# Redesigning a nanobody against an Ottowia SMI1/KNR4 family protein

The target is an SMI1/KNR4 family protein from Ottowia: MTSPTLQSLIERLNQAPFILPNEQVIWAPRRATPEAIAQVENALGQPIAGALREFLLLRGGGGLKSLPLSGIDPLHPLARNRGSILGDTLHWRAHGMPGRYIAIQRDAADQAPLCLDAQGGSEPPVIRWASGQAQPVASGFIDFYAASLEPVFRQAGI

The starting nanobody, numbered sequentially like the target: QVQLVESGGGLVQAGGSLRLSCAASGRTDIINIVGWFRQAPGKERDIVAAIYWRDGRTYYADSVKGRFTISRDNAKNTVYLQMNSLKPEDTAVYYCNALAFGSIFETPEYSWGQGTQVTVSS

Backbone model:
């Protein structure tokens, strides 16, 4: 069952480009499935839990074009391309990121990914992996996502 | 698909009023927001006003607040733009636009009307 707060964030995000034509929203072409998520979890050796899991089941990935989230495509769950959770996470593991972190936004300049801390319980916190350190960002995915979208929502008056 | 048909444009003297109509048909059950946009020659298309289908909340651009009112007739699936105290700078082609999606699982779609000319003479 999806969180009413997450559903409302997605609905408001879909509305924002109507008011603000310079803001684009681009969702993944397909929602993830429980089976596809499980394959990525097995490949990473980490759970994908909390509201991030719900987001993947609802939209699969993507979102605001200026702040796209990594996703899981059920037709190719183990794809390693940029923008896939597996590909983005393995990229950063190859550059020293500890295995407990799951990349949810691969930085456009390849400097500091946003990650879920998979060892942080049933609602894992969000951190930024930068300069060899985990810097706290939010206590969970919904708080992170709401805060990251708030400037756009405020500008659109929604 | 959602189809939109605009009407009500025309020539009016400054200080006058016009009411634009936007009749929606097709998959009206999935309309999320309907709004009016305008484009003057040589300028970009700008939002004028919008109404949220589910709760009826409204949005107005600063340039039209207090002069324009957006409203809807649920029974007719029609959105109105009442334009009062018109100024020459309101001269533009006015377009109706709808954002539609059946659920948050679906990709949002935009539907535009054909446009209706509003000319405000000084």
């Amino acid at each position: 069952m999806t969180s009413p707060t997450l559903q409302s964030l997605i609905e408001r995000l879909n509305q924002a480009p109507f008011i603000l034509p310079n803001e684009q929203v681009i969702w993944a072409p397909r929602r993830a499935t429980p089976e596809a998520i499980a394959q990525v979890e097995n490949a990473l050796g980490q759970p994908i839990a909390g509201a991030l899991r719900e987001f993947l089941l609802l939209r699969g990935g993507g979102g605001l074009k200026s702040l796209p989230l990594s996703g899981i495509d059920p037709l190719h769950p183990l794809a390693r391309n940029r923008g896939s959770i597996l590909g983005d996470t393995l990229h950063w593991r190859a550059h020293g990121m500890p295995g407990r972190y799951i990349a949810i936004q691969r930085d456009a300049a390849d400097q500091a990914p946003l990650c879920l801390d998979a060892q942080g319980g049933s609602e894992p916190p969000v951190i930024r992996w930068a300069s060899g350190q985990a810097q706290p960002v939010a206590s969970g995915f919904i708080d992170f996502y709401a805060a990251s979208l708030e400037p756009v929502f405020r500008q659109a008056g929604i | 698909q959602v189809q939109l048909v605009e009407s009500g444009g025309g020539l009016v003297q400054a200080g006058g009023s016009l009411r634009l109509s936007c009749a929606a048909s097709g998959r009206t059950d999935i309309i999320n927001i309907v709004g009016w946009f305008r484009q003057a020659p040589g300028k970009e298309r700008d939002i004028v006003a919008a109404i949220y289908w589910r709760d009826g909340r409204t949005y107005y651009a600063d340039s039209v607040k207090g002069r324009f009112t957006i409203s809807r007739d649920n029974a007719k699936n029609t959105v109105y733009l009442q334009m009062n105290s018109l100024k020459p700078e309101d001269t533009a082609v006015y377009y109706c636009n709808a954002l539609a999606f059946g659920s948050i699982f679906e990709t949002p779609e935009y539907s535009w009307g054909q446009g209706t000319q509003v000319t405000v003479s000084s």

All structures and binding outcomes here are computed, not measured.

1. Is a variant with methionine in place of Val34 and isoleucine in place of Asn97 worth synthesizing for tighter binding? Val34 grazes target Phe18, and Asn97 rests against it. Prediction: No, it probably binds worse than the starting design, which remains the incumbent. Both contacts persist and binder Tyr110 gains a hydrogen bond to the Phe18 backbone, so the contacts don't explain the decline.

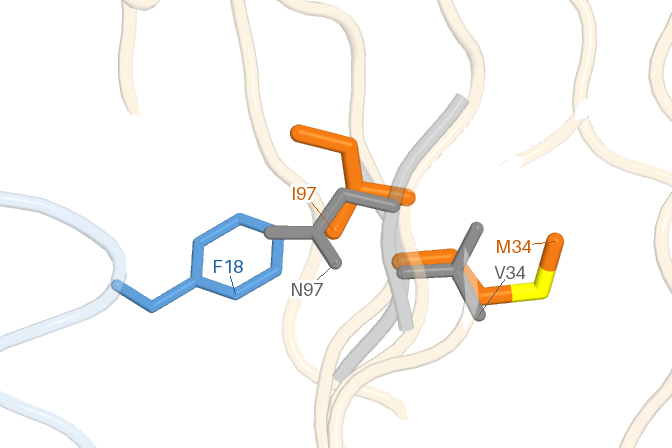
Methionine 34 and isoleucine 97 near target Phe18, with old side chains gray, new ones orange and target residues blue. Dashes in these pictures mark polar contacts in a single prediction; some don't hold up in repeat predictions, and the text doesn't count them.

2. Would arginine in place of Tyr59 and tyrosine in place of Phe105 hurt the binder's grip? Tyr59 touches target Ile19, and Phe105 lies against target Arg31 and Leu58. Prediction: Yes, binding should weaken greatly. The new arginine hydrogen-bonds to the target backbone at Ala156 and Gly157, but binder Ile47 loses target Ile19 and binder Ala50 loses target Phe18. The added bonds may not repay the lost packing.

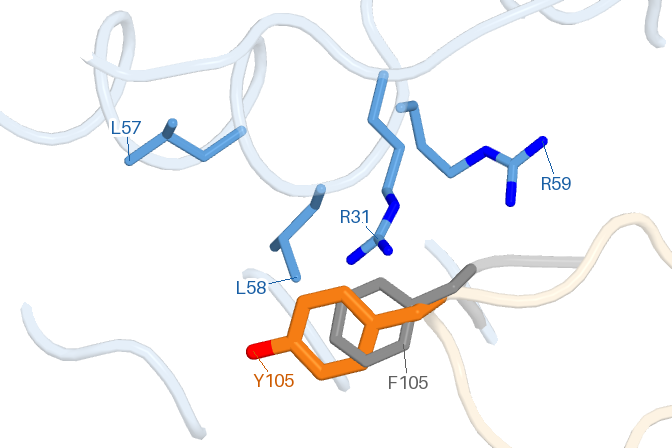
Tyrosine in place of Phe105, beside target Arg31, Leu58 and Arg59.

3. Do tyrosine in place of Leu99 and alanine in place of Pro108 affect binding? Leu99 meets target Gln15 and Phe18, and Pro108 meets target Asn14. Prediction: They seem to, as modelled binding weakens sharply. No reliable bound arrangement emerges. The tyrosine may be too bulky, or the CDR3 loop may need proline's rigidity.

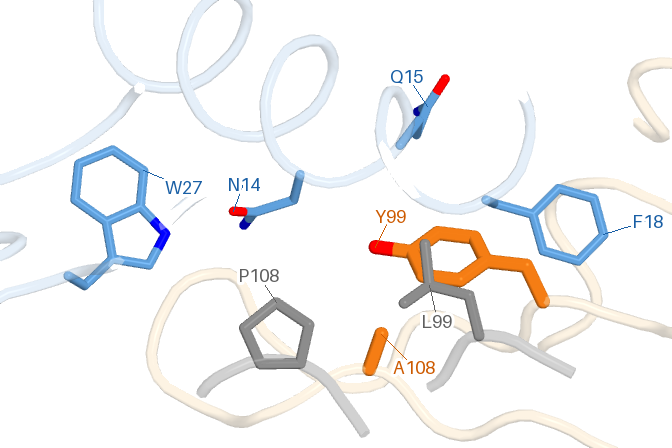
Tyrosine 99 and alanine 108, with target Asn14, Gln15, Phe18 and Trp27.

4. What follows from tyrosine in place of both Phe101 and Phe105, with leucine in place of Ile104? On the target, Phe101 touches Glu11 and Asn14; Ile104 touches Gln7, Ile10, Glu11 and Leu58; and Phe105 touches Arg31 and Leu58. Prediction: Computed binding becomes weaker. Tyr101 gives up Glu11, Leu104 gives up Leu58, and binder Asn32 loses its hydrogen bonds to target Glu11 and Gln15. A looser hold on this helix is the likely cost.

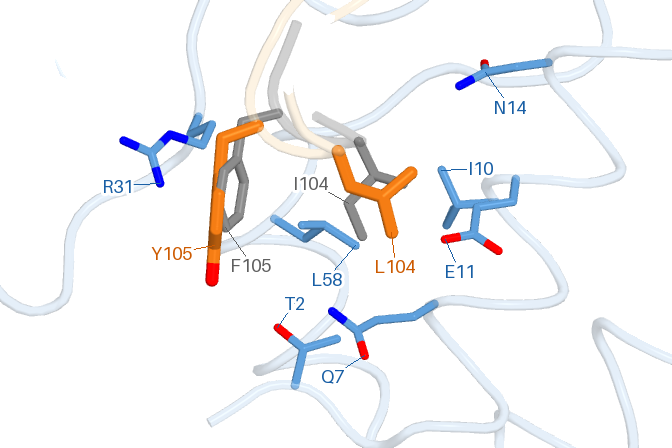
Leucine 104 and tyrosine 105, with target Gln7, Ile10, Glu11, Arg31 and Leu58.

5. Is affinity lost or gained with leucine in place of Ile33, serine in place of Asn97 and asparagine in place of Leu99? All three original residues press against target Phe18. Prediction: Much of the expected affinity is lost. The variant cannot be placed with confidence, perhaps because smaller or more polar neighbours make a poor pocket for that aromatic ring.

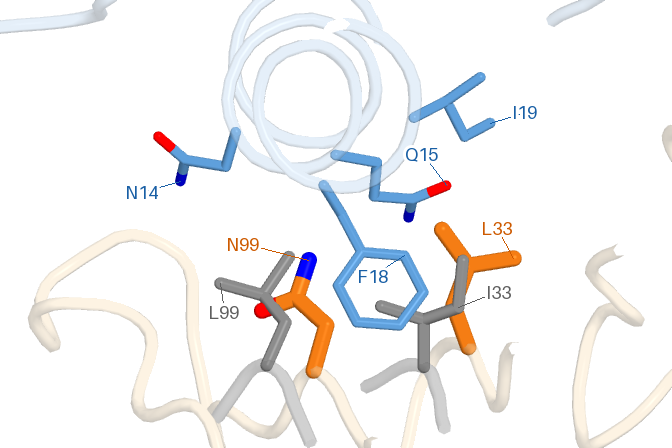
Leucine 33 and asparagine 99, with target Gln15, Phe18 and Ile19.

6. Is it worth making a variant with aspartate in place of Gly35 and leucine in place of both Phe101 and Phe105? Gly35 just reaches target Phe18, while the phenylalanines cover target Glu11, Asn14, Arg31 and Leu58. Prediction: No, it is expected to bind far worse. Its position on the target is uncertain. A buried charge near Phe18 could be responsible, as could losing the two rings.

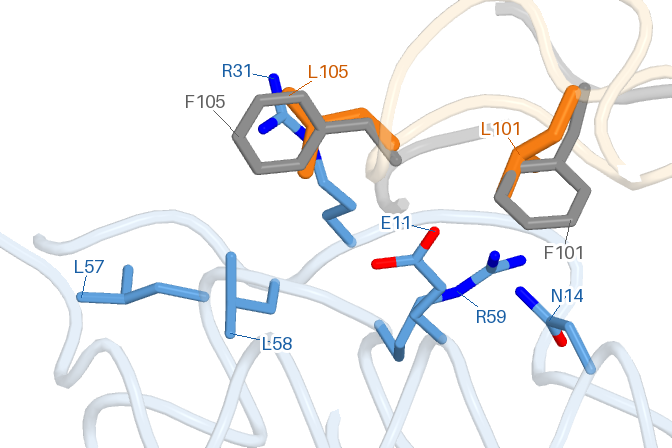
Leucines 101 and 105, overlaid on the incumbent's pose near target Glu11, Asn14, Arg31 and Leu58.

7. Would phenylalanine in place of Val34, isoleucine in place of Ala98 and threonine in place of Glu106 loosen the grip? The first two positions brush target Phe18, and the Glu106 backbone hydrogen-bonds to target Arg59. Prediction: Yes, severely. No dependable complex forms in the model. Positions 34 and 98 usually face a nanobody's core, so extra bulk may distort the binding face.

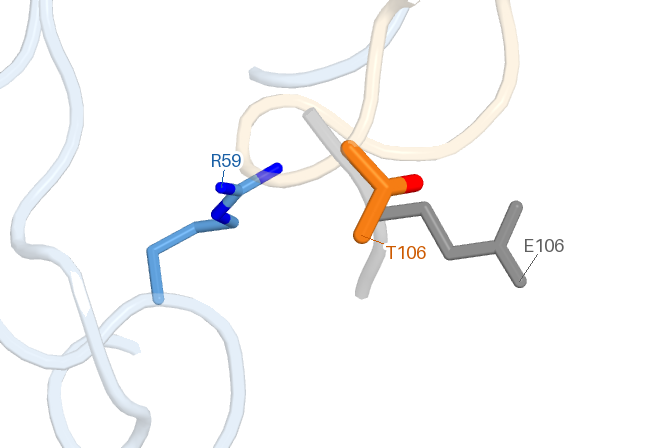
Threonine in place of Glu106, overlaid on the incumbent's pose beside target Arg59.

8. Does binding change with aspartate in place of Phe101 and lysine in place of Tyr110? Phe101 lies on target Glu11 and Asn14, and Tyr110 on target Phe18. Prediction: Apparently so, with a steep fall in computed binding. There is no trustworthy pose to inspect, but aspartate may repel Glu11, and lysine offers Phe18 no ring.

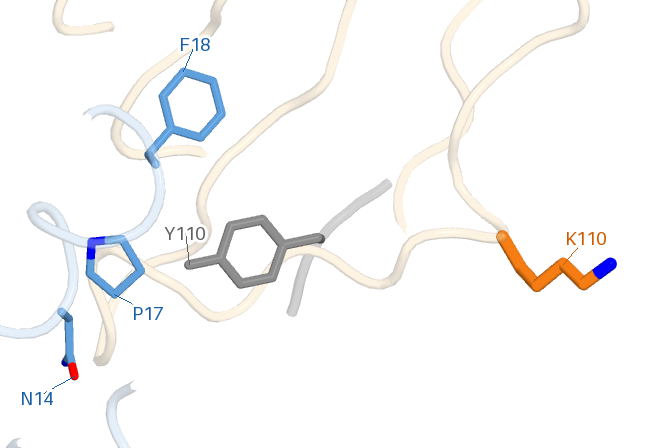
Lysine in place of Tyr110, overlaid on the incumbent's pose near target Asn14, Pro17 and Phe18.

9. What is the consequence of arginine in place of Tyr59, tyrosine in place of Phe101 and leucine in place of Ile104? On the target, Tyr59 meets Ile19, Phe101 meets Glu11 and Asn14, and Ile104 sits among Gln7, Ile10, Glu11 and Leu58. Prediction: Modelled binding becomes stronger, and this variant becomes the incumbent. Binder Arg59 keeps Ile19 and hydrogen-bonds to the backbone of target Ala156. Tyr101 and Leu104 touch less, but binder Pro108 reaches target Trp27. Arginine may suit the exposed carbonyls at a helix end, though each of these replacements has already appeared in a losing combination.

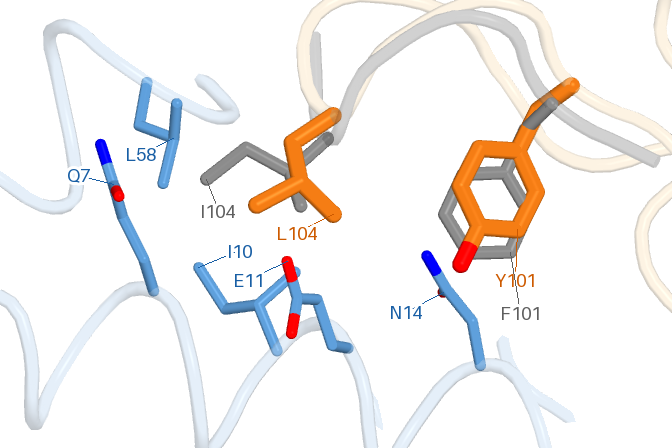
Tyrosine 101 and leucine 104, with target Gln7, Ile10, Glu11, Asn14 and Leu58.

10. Does affinity rise or fall with aspartate in place of Tyr52 and histidine in place of Tyr101? Tyr52 hydrogen-bonds to target Gln15, while Tyr101 skims target Glu11 and Asn14. Prediction: Expected affinity falls a long way. The nanobody docks differently, with Asp52 forming a salt bridge to target Arg59 and His101 meeting target Trp27 and Pro29. These contacts seem a poor substitute for the original fit.

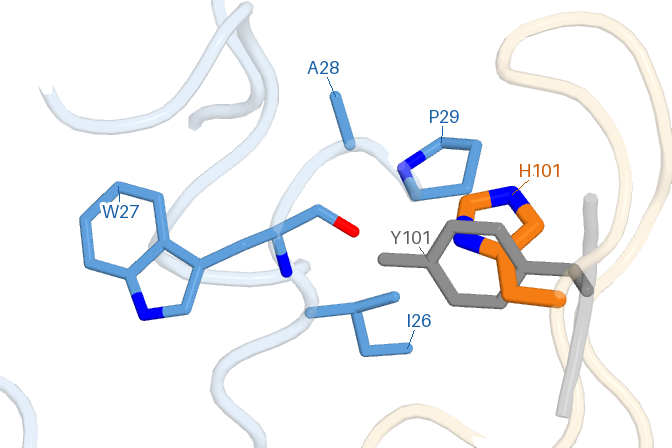
Histidine in place of Tyr101 near target Trp27 and Pro29, with the incumbent overlaid on the new pose.

11. Is a variant with arginine in place of Tyr52, methionine in place of Leu99 and leucine in place of Pro108 worth synthesizing? On the target, Tyr52 bonds to Gln15, Leu99 touches Gln15 and Phe18, and Pro108 touches Asn14 and Trp27. Prediction: No, it probably binds far worse. The model finds no convincing placement. As in variant 3, Leu99 and Pro108 go together, suggesting that at least one shapes the site.

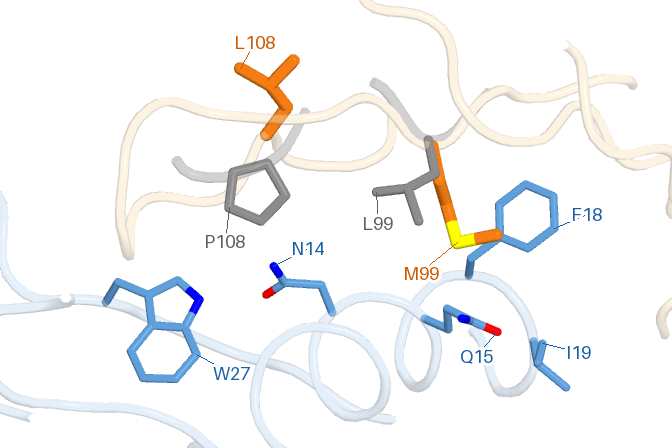
Methionine 99 and leucine 108, overlaid on the incumbent's pose near target Asn14, Gln15, Phe18 and Trp27.

12. Would phenylalanine in place of Tyr52 and tyrosine in place of Glu109 hurt the grip? Tyr52 hydrogen-bonds to target Gln15, and Glu109 has no lasting target contact. Prediction: No, it should improve, and both replacements join the incumbent. Phe52 nestles against target Gln15, Ile19 and Ile158, while binder Asn32 and Thr107 gain hydrogen bonds to target Glu11 and Arg59, respectively. A nonpolar ring plausibly suits those isoleucines. Tyr109 finds no steady partner, but could help indirectly.

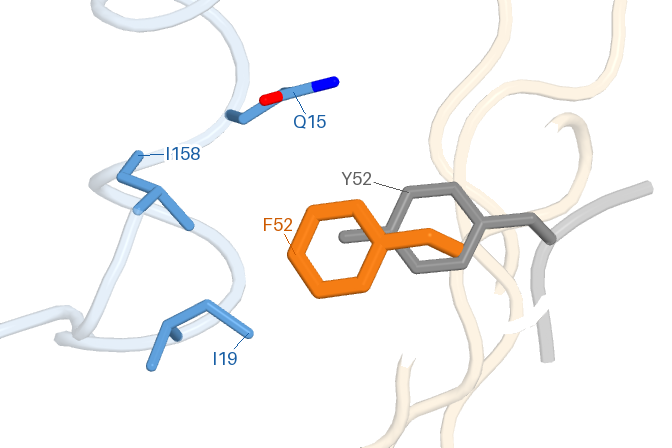
Phenylalanine in place of Tyr52, with target Gln15, Ile19 and Ile158.

13. Do tyrosine in place of Phe105 and phenylalanine in place of Tyr110 affect binding? Phe105 rests on target Arg31 and Leu58, and Tyr110 on target Phe18. Prediction: They seem to, as computed binding improves, and both are carried forward. Tyr105 keeps the same partners, while Phe110 adds target Pro17. That wider nonpolar contact is a plausible cause, though neither replacement is tested alone.

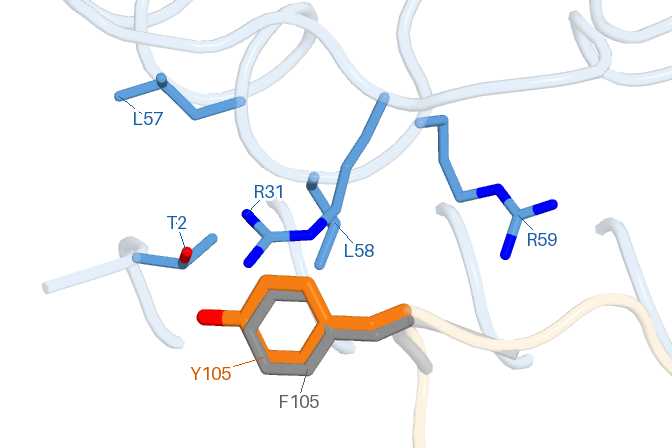
Tyrosine in place of Phe105, with target Thr2, Arg31, Leu58 and Arg59.

14. What happens with tyrosine in place of both Ala50 and Leu104, and histidine in place of Tyr101? On the target, Ala50 grazes Phe18 and Ile19, Tyr101 touches Asn14, and Leu104 sits among Gln7, Ile10, Glu11 and Leu58. Prediction: Modelled binding becomes much weaker. Both new tyrosines make contact, but His101 disengages, binder Ile47 loses target Ile19, and binder Tyr105 loses target Leu58. The larger rings may displace their neighbours at a cost that new backbone hydrogen bonds cannot offset.

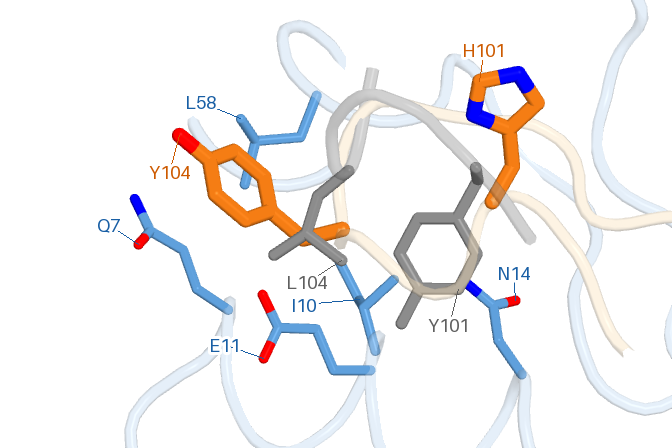
Histidine 101 and tyrosine 104, with target Gln7, Ile10, Glu11, Asn14 and Leu58.

15. Does the binder lose or gain affinity with isoleucine in place of both Leu99 and Leu104? Leu99 contacts target Gln15 and Phe18, and Leu104 contacts target Gln7, Ile10, Glu11 and Leu58. Prediction: It is expected to lose a great deal. Ile99 no longer reaches Gln15, and Ile104 misses Ile10 and Glu11. Branching nearer the backbone may spoil the fit here, although Ile104 reaches both residues in the starting design.

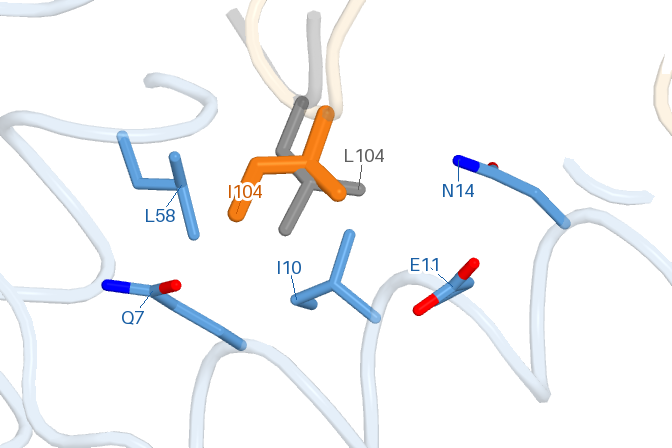
Isoleucine in place of Leu104, with target Gln7, Ile10, Glu11 and Leu58.

16. Is a variant with isoleucine in place of Pro108 and methionine in place of Phe110 worth making? Pro108 lies on target Asn14, and Phe110 on target Pro17 and Phe18. Prediction: No, it probably binds far worse. Neither new residue holds a steady contact, and binder Thr107 and Tyr109 meet Asn14 and Phe18 instead. The loop appears to slip by one residue.

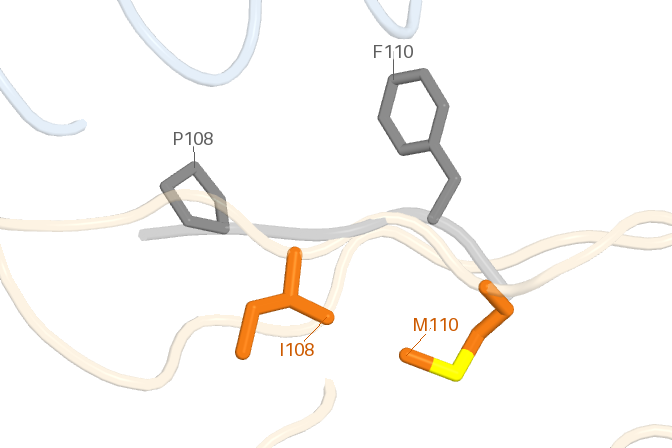
Isoleucine 108 and methionine 110, with the incumbent overlaid on the new pose and no target residue close enough to draw.

The best design is variant 13, predicted to bind far better than the start, with a confidently modelled interface. It carries Phe52, Arg59, Tyr101, Leu104, Tyr105, Tyr109 and Phe110.

Its sequence: QVQLVESGGGLVQAGGSLRLSCAASGRTDIINIVGWFRQAPGKERDIVAAIFWRDGRTRYADSVKGRFTISRDNAKNTVYLQMNSLKPEDTAVYYCNALAYGSLYETPYFSWGQGTQVTVSS

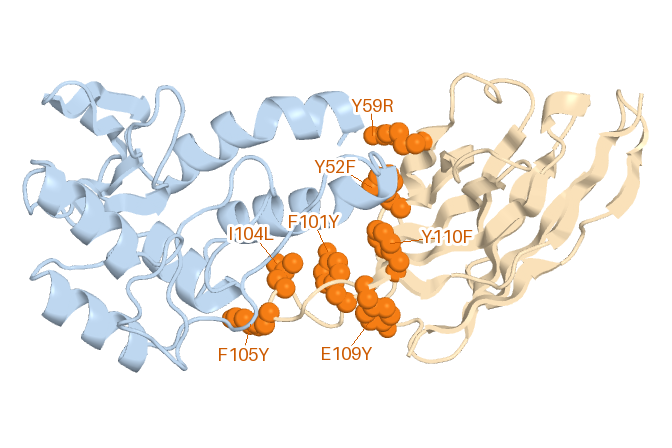
The final complex, with the target pale blue, the binder pale orange and the replaced side chains as orange spheres.

The predictions favor a snug, mostly nonpolar pocket for target Phe18, built from binder Ile33, Phe37, Asn97, Leu99 and Phe110. Beside it, they favor a nonpolar ring at binder position 52 against target Ile19 and Ile158, and an arginine at binder position 59 reaching the nearby target backbone. Binder Asn32 supplies hydrogen bonds to target Glu11 and Gln15.

Along CDR3, they favor an aromatic ring at 101 and proline at 108 against target Asn14, leucine at 104 between target Ile10 and Leu58, and a ring at 105 over target Arg31. The loop's backbone and Thr107 hydrogen-bond to target Arg59.

They disfavor combinations that crowd the Phe18 pocket, put charges at binder positions 35, 52, 101 or 110, or replace Leu99 or Pro108. Every variant changes several residues, so these preferences depend on context: binder Arg59 and Tyr105 fare badly together on the starting design, yet both belong to the best one.